# Substitutions in a minibinder against inosine-5'-monophosphate dehydrogenase

The target is inosine-5'-monophosphate dehydrogenase from Methanobrevibacter, and the sequence shown may be a single domain of it. Its site is mostly helical, with nonpolar side chains, a proline-containing loop and scattered charges.

Target sequence: MIKIDEAMKKDVITINKDDTITEAAKKLTENDISGAPVMDGDNIVGILSEGDIMDLLEVHSPNLNLILPSPLDLLEMPLRMKHEYDEVANGIKKASLTIVKDIMVSPVITIKIDKDIADAANIMADNNIKRIPVVDDTGNLIGIITRGDIVKALVNHKAE

Starting binder sequence: SNDVEILKEFLIRVRFKIIDKLLKVIDKKAEDKDFKKAIKKMRKVLKAGVDYDKFKKASKKVIKDIKKNFDEDDMKEIKKEQDKIMKAILQ

In silico complex, binder last:
Amino acid sequence: MIKIDEAMKKDVITINKDDTITEAAKKLTENDISGAPVMDGDNIVGILSEGDIMDLLEVHSPNLNLILPSPLDLLEMPLRMKHEYDEVANGIKKASLTIVKDIMVSPVITIKIDKDIADAANIMADNNIKRIPVVDDTGNLIGIITRGDIVKALVNHKAE
Amino acid sequence: SNDVEILKEFLIRVRFKIIDKLLKVIDKKAEDKDFKKAIKKMRKVLKAGVDYDKFKKASKKVIKDIKKNFDEDDMKEIKKEQDKIMKAILQ
């Protein structure tokens, strides 16, 4: 069975609980990741995703997600935002005052490194989550595993 | 103001990810070679970053080709796939 250590990402990008949403969004964008563990010093205190930040932005700009767009509307959506700059900017400015700890998902579910990807998949399914921080025996963060990491590991083993 | 620009770019990049995955679905369904070429060009524009002028040109061509090549049933199927993509990215 494929071990978590073989499938996980080891160079974990983290967010501090006291970071602003702007700082967190910048970290996610610059590192091309969709979510990250939230830390208080060495302690894992939560997890934050692109979806969590998007939800905050929608609270402050309700017209961003008022209707389910048609596929044609979705393709045009970035152009409509350019035209509605003032309302989008005002909502974004209000959202920018928010601190990560106020919107992060907590408590965080973790998995120990001695588990395998089946264990991770079961935790993801049972808790309806997409990513799990990996910890050592003392609870220290050593990695992160996503649904995509599991799929990639299974695909690579099948191809062999 | 700098925060506004950073978060605005973040919002647009997340939506670009959704659009790129939708274009992948549309590409699999498309049969016409010129339509597929327009889709691939738009996907390159999305991956290169936020450029409204390039996005506008590429999206207009793809929208035109969608209207020419896809009927109402095709669009209903695409909408179902779009909803799945949005849930996967935003949840």

The 91-residue minibinder meets the site with helices 1, 3 and 4. Each trial makes one substitution in the working design, meaning the best binder so far, and is compared with it. All structures and outcomes here are computed predictions, untested by experiment.

## Trial 1: K56→E

Does K56→E, in helix 3, tend to improve or spoil predicted binding?

It seems to do neither, so K56 stays. Lysine and glutamate both rest against target L79, which suggests that this contact uses the side chain's carbon stem and is indifferent to its charge.

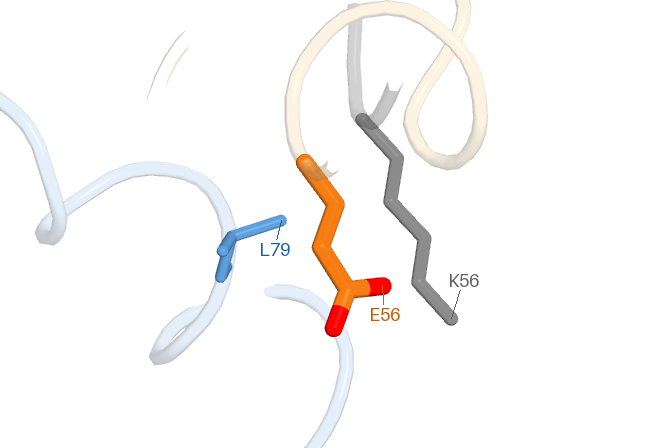
K56→E is shown beside target L79, with the old side chain gray, the new one orange and the target's residues blue. Only one of the repeated predictions is pictured each time, with dashes for its possible hydrogen bonds; the description keeps to bonds found in a majority of the models.

## Trial 2: N2→E

Is N2→E, at the start of helix 1, likely to strengthen binding?

No, it is predicted to be neutral, and N2 remains. Neither side chain makes lasting contact with the target, so the added charge has no evident partner there.

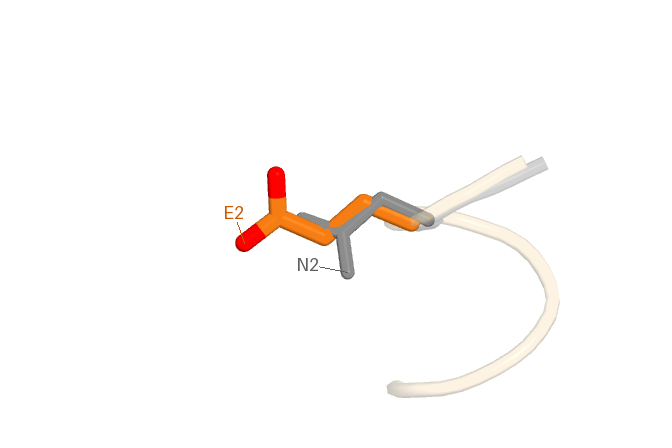
N2→E is shown with no target residue close enough to draw.

## Trial 3: L90→V

If the working design acquires L90→V, in helix 4, which way does predicted binding move?

Downward, most likely, so L90 is retained. Leucine lies against target M54, whereas valine only grazes target G51 and D55. Valine may be too short to reach the methionine, and its branching near the backbone also suits a helix less well. A new contact between binder K67 and target L72 does not make up the difference.

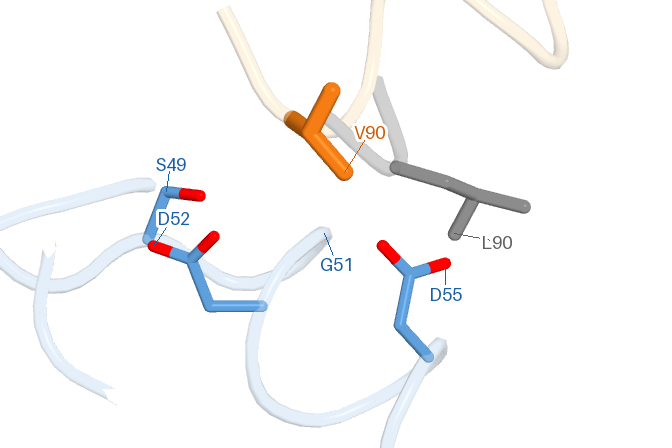
L90→V is shown near target S49, G51, D52 and D55, with the old binder laid onto the new pose.

## Trial 4: Q82→K

Is Q82→K, in helix 4, a gain or a loss for binding?

The prediction is a wash, and Q82 stays. Glutamine hydrogen-bonds to the backbone of target P69 and touches target P71 and L74. Lysine keeps L74, loses P71 and bonds to the backbone of target L68 instead. One hydrogen bond to this loop can apparently stand in for another.

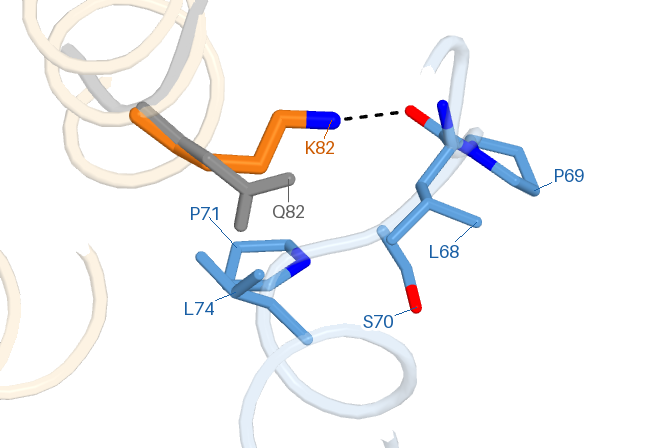
Q82→K is shown with target L68, P69, S70, P71 and L74.

## Trial 5: K79→I

Is K79→I, in helix 4, expected to improve binding or spoil it?

Neither, it seems, so K79 remains. Isoleucine takes over lysine's contact with target P71, while binder M75 loses touch with target L72. A more hydrophobic side chain beside this proline brings no evident advantage.

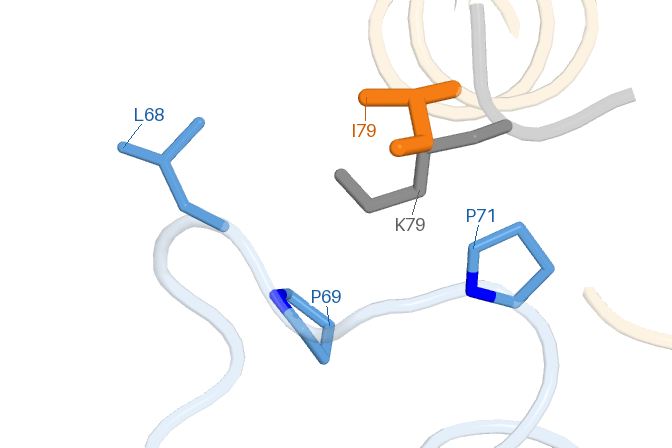
K79→I is shown beside target L68, P69 and P71.

## Trial 6: I89→W

Is I89→W, near the end of helix 4, likely to strengthen predicted binding?

No, it is probably neutral, and I89 stays. Isoleucine just brushes target K130, and the much larger tryptophan only skims target E50 and K130, so its bulk seems to go unused. Elsewhere, binder V4 reaches target Y85 and binder K67 reaches target L72, but binder I12 leaves target M81.

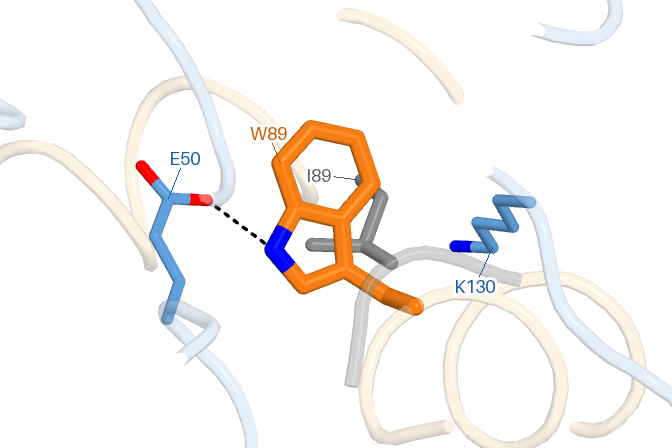
I89→W is shown near target E50 and K130.

## Trial 7: Q82→W

Suppose the working design takes on Q82→W: where does binding go?

It is predicted to fall, so Q82 is kept. Tryptophan still touches target P71 and L74 but loses the hydrogen bond to the backbone of target P69. Since lysine bonds to this loop and is tolerated, the missing bond is a plausible cause.

Wider shifts may also matter. Binder I12 and L22 gain contacts, while binder V4 and F55 lose some and binder E5 gives up its hydrogen bond to target Y85.

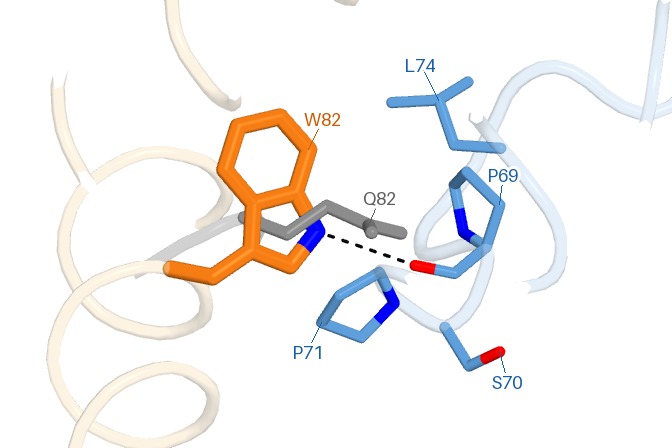
Q82→W is shown with target P69, S70, P71 and L74.

## Trial 8: L11→Q

Would you call L11→Q, in helix 1, a gain or a loss for binding?

It is a predicted gain, and Q11 enters the working design. Leucine sits against target M54, L57, L64 and M81, and glutamine keeps all but L64. Binder K67 also meets target L72, and binder E5 loses its hydrogen bond to target Y85.

These contacts do not explain the gain. A polar amide is an unexpected fit among nonpolar neighbours, and no new hydrogen bond to the target appears.

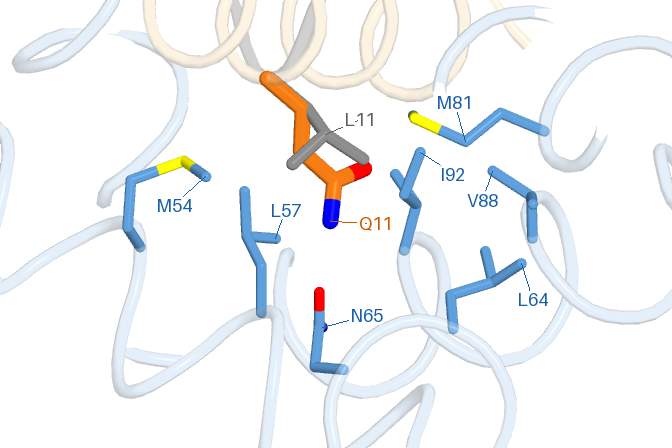
L11→Q is shown among target M54, L57, L64, N65, M81, V88 and I92.

## Trial 9: R15→F

Does R15→F, in helix 1, tend to help or harm predicted binding?

It appears to do neither, so R15 stays. Arginine lies along target M54, M77 and M81 and hydrogen-bonds to target N65. Phenylalanine keeps the methionines and adds target L74 but cannot form that bond. The extra nonpolar contact may offset the lost polar one.

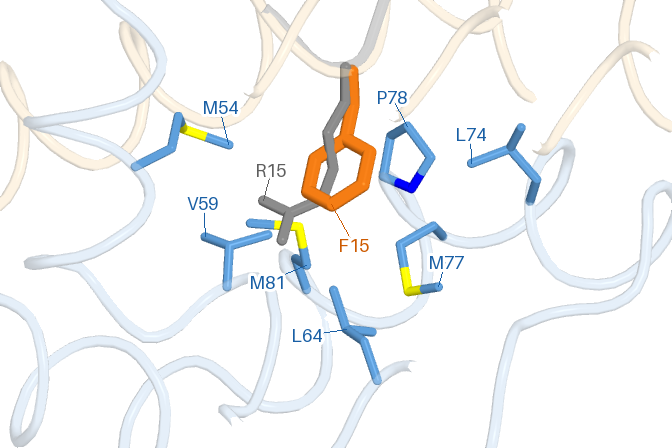
R15→F is shown with target residues including M54, L74, M77 and M81.

## Trial 10: Y52→L

Is Y52→L, in helix 3, likely to strengthen binding?

Yes, that is the prediction, and L52 is carried forward. In the working design tyrosine contacts only target K82, while leucine reaches target P78 too. Binder D53 gains a salt bridge with target K82, and binder M86 meets target P69. The smaller side chain may let helix 3 settle more snugly, helping the neighbouring charges pair.

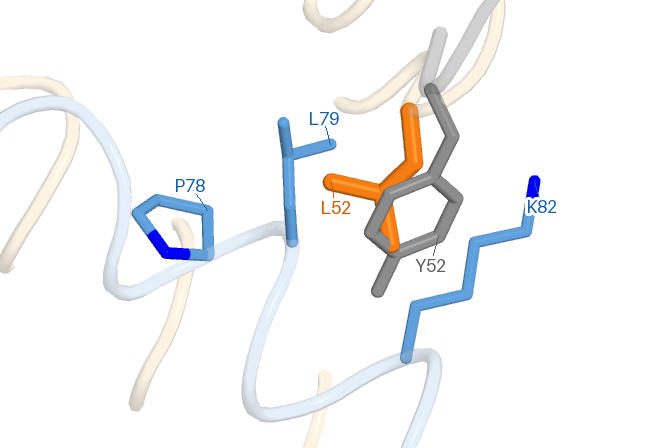
Y52→L is shown beside target P78, L79 and K82.

## Trial 11: K8→F

If the working design acquires K8→F, in helix 1, which way does predicted binding move?

Upward, most likely, and F8 is adopted. Lysine touches target M81 and Y85, and phenylalanine keeps both while extending to target V88 and I92. An aromatic ring probably covers this hydrophobic patch better, without bringing a charge to it. Binder I12 also gains target P78, while binder F10 loses target L28.

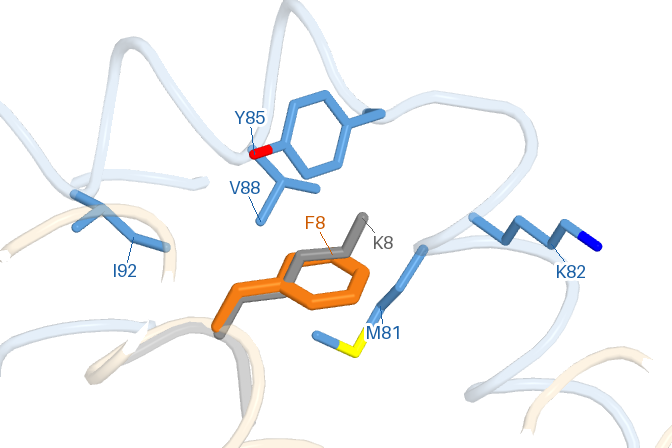
K8→F is shown among target M81, K82, Y85, V88 and I92.

## Trial 12: K17→R

Is K17→R, in helix 1, a gain or a loss for predicted binding?

Seemingly neither, so K17 remains. Both residues form a salt bridge with target E50, suggesting that either positive group serves. Binder L7 adds a contact with target L57 and binder Q91 a hydrogen bond to target N128, without clear benefit.

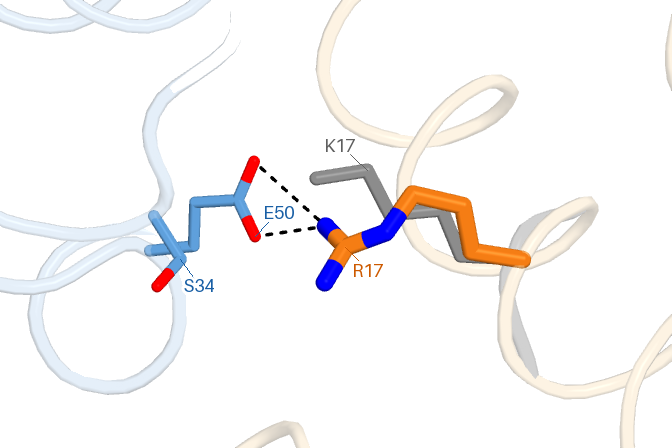
K17→R is shown near target S34 and E50.

## Trial 13: L52→I

Does L52→I tend to improve or spoil binding?

It is predicted to do neither, and L52 stays. Isoleucine keeps target K82 but loses target P78. Binder I63 parts from target L72 and E76, while binder Q91 bonds to target N128. As isoleucine does about as well without P78, leucine's advantage over tyrosine may owe more to size than to that contact.

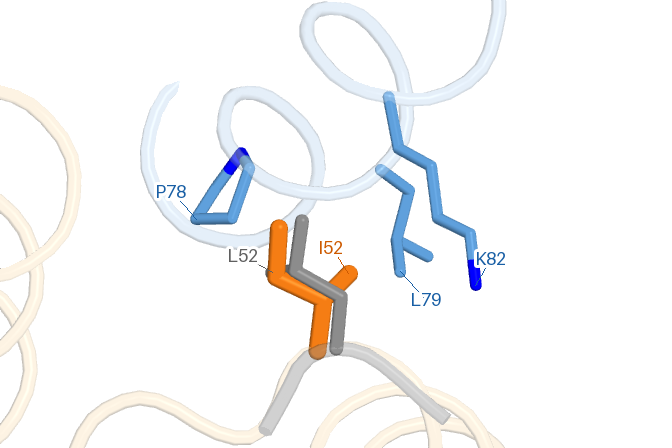
L52→I is shown beside target P78, L79 and K82.

## Trial 14: A88→K

Is A88→K, in helix 4, likely to strengthen modelled binding?

No, it is probably neutral, so A88 remains. This position hydrogen-bonds to target K130 through its backbone, which lysine can do as well as alanine. Neighbouring binder I89 loses its own backbone bond to K130 at no apparent cost.

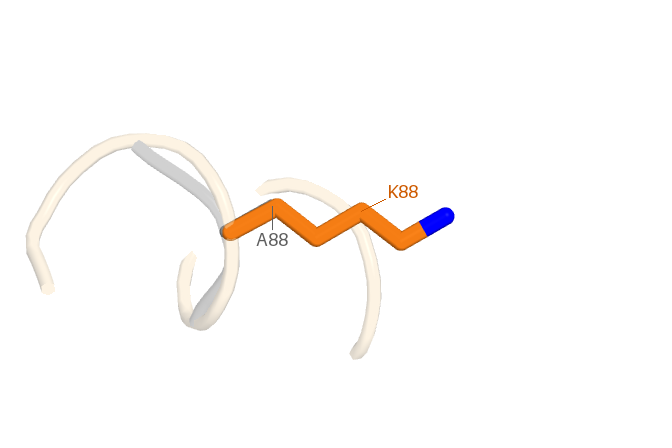
A88→K is shown with no target residue near enough to draw.

## Trial 15: R15→Y

Suppose the working design takes on R15→Y: where does predicted binding go?

Probably nowhere, and R15 stays. Arginine now forms a salt bridge with target E58 while lying along target M54, M77 and M81. Tyrosine keeps the methionines, adds target L74 and hydrogen-bonds to E58, apparently an even trade. Binder Q91 gains a hydrogen bond to target N128 as binder D3 loses one to target T22.

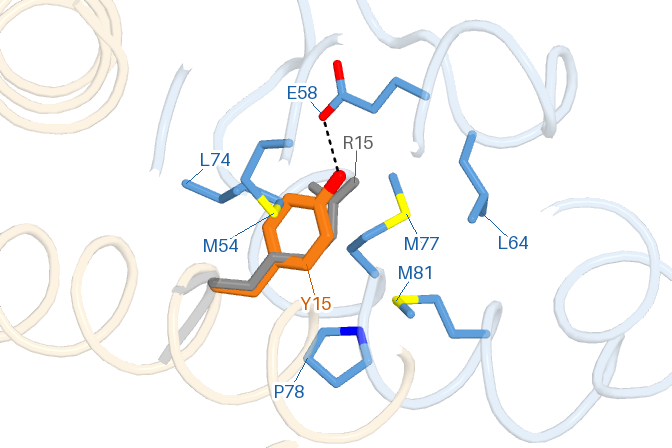
R15→Y is shown with target residues including M54, E58, L74, M77 and M81.

## Trial 16: Q91→T

Would you call Q91→T, at the binder's C-terminus, a gain or a loss for binding?

It is predicted to be neither, so Q91 remains. Glutamine only grazes target S49, N128, K130 and R131, and the shorter threonine grazes K130 and R131. There seems to be little interaction here to lose.

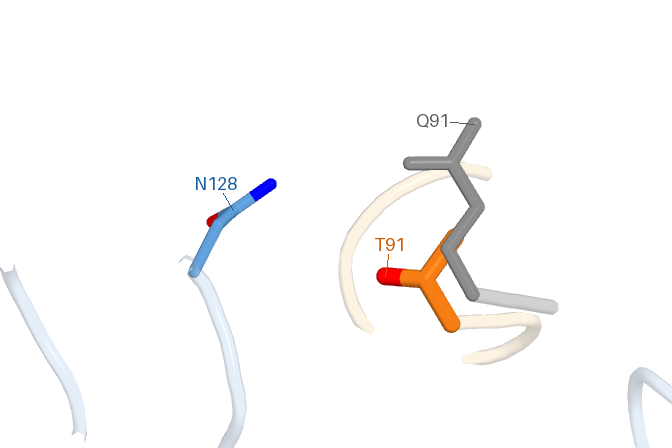
Q91→T is shown near target N128.

## Trial 17: I89→L

Is I89→L expected to help or harm binding?

It seems to do neither, and I89 stays. The backbone hydrogen bond to target K130 fades to a glancing contact, and binder L90 slips from target M54. That loss is tolerated here, so it may not fully explain the result for L90→V.

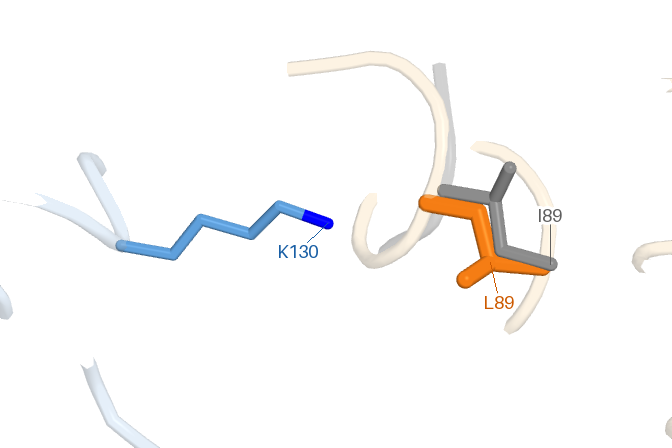
I89→L is shown beside target K130.

## Trial 18: K79→W

Is K79→W likely to strengthen binding?

No, the prediction is neutral, so K79 remains. Lysine touches target S70 and P71, and tryptophan adds target L68 and P69, with a hydrogen bond to the P69 backbone. The contacts do not explain why this broader coverage brings no gain.

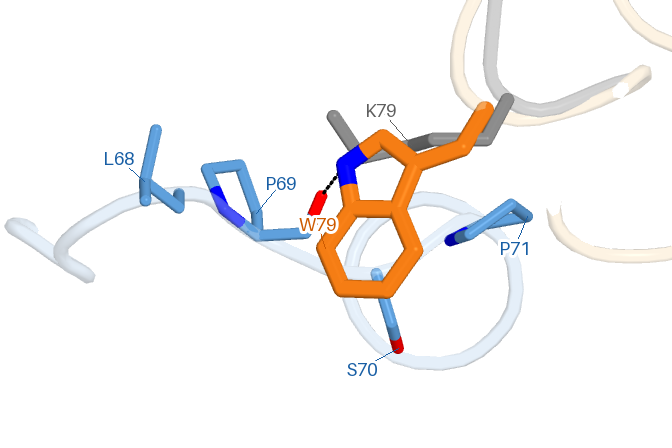
K79→W is shown with target L68, P69, S70 and P71.

## The best design

The best design carries K8→F/L11→Q/Y52→L. It is predicted to bind far better than the start, and its interface is modelled with confidence.

Final binder sequence: SNDVEILFEFQIRVRFKIIDKLLKVIDKKAEDKDFKKAIKKMRKVLKAGVDLDKFKKASKKVIKDIKKNFDEDDMKEIKKEQDKIMKAILQ

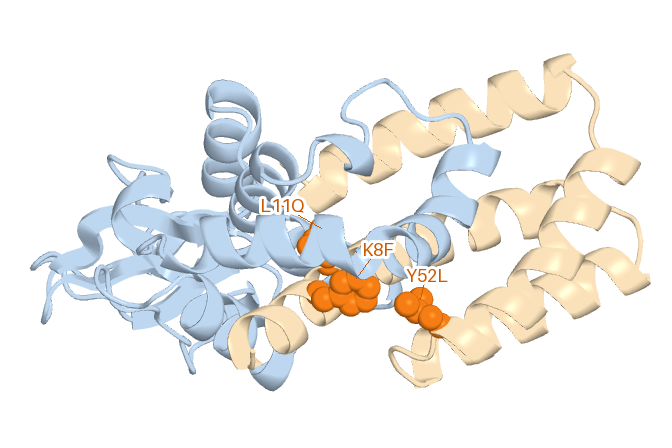
The final complex shows the target in pale blue and the binder in pale orange, with the side chains of K8→F/L11→Q/Y52→L as orange spheres.

## What this target wants from a binder

On helix 1, the predictions favor a largely nonpolar face, with phenylalanine at position 8 covering target M81, Y85, V88 and I92. Binder V4, L7, F10, V14 and I19 also line the interface, though no trial varies them. Position 11 is an exception, preferring glutamine to leucine. Position 15 accepts arginine or an aromatic ring against the target's methionines, and either lysine or arginine at 17 pairs with target E50.

On helix 3, they favor a medium aliphatic side chain at 52, leucine or isoleucine, beside the salt bridge from binder D53 to target K82. Binder F55, I63 and I66, also unvaried, cover nonpolar residues between target L72 and L79.

On helix 4, they favor glutamine or lysine at 82, hydrogen-bonded to the backbone of the target's loop, and leucine at 90. The substitutions tried at binder positions 2, 56, 79, 88, 89 and 91 make little predicted difference, even where they add contacts. The predictions argue against tryptophan at 82, valine at 90 and any return to binder K8, L11 or Y52.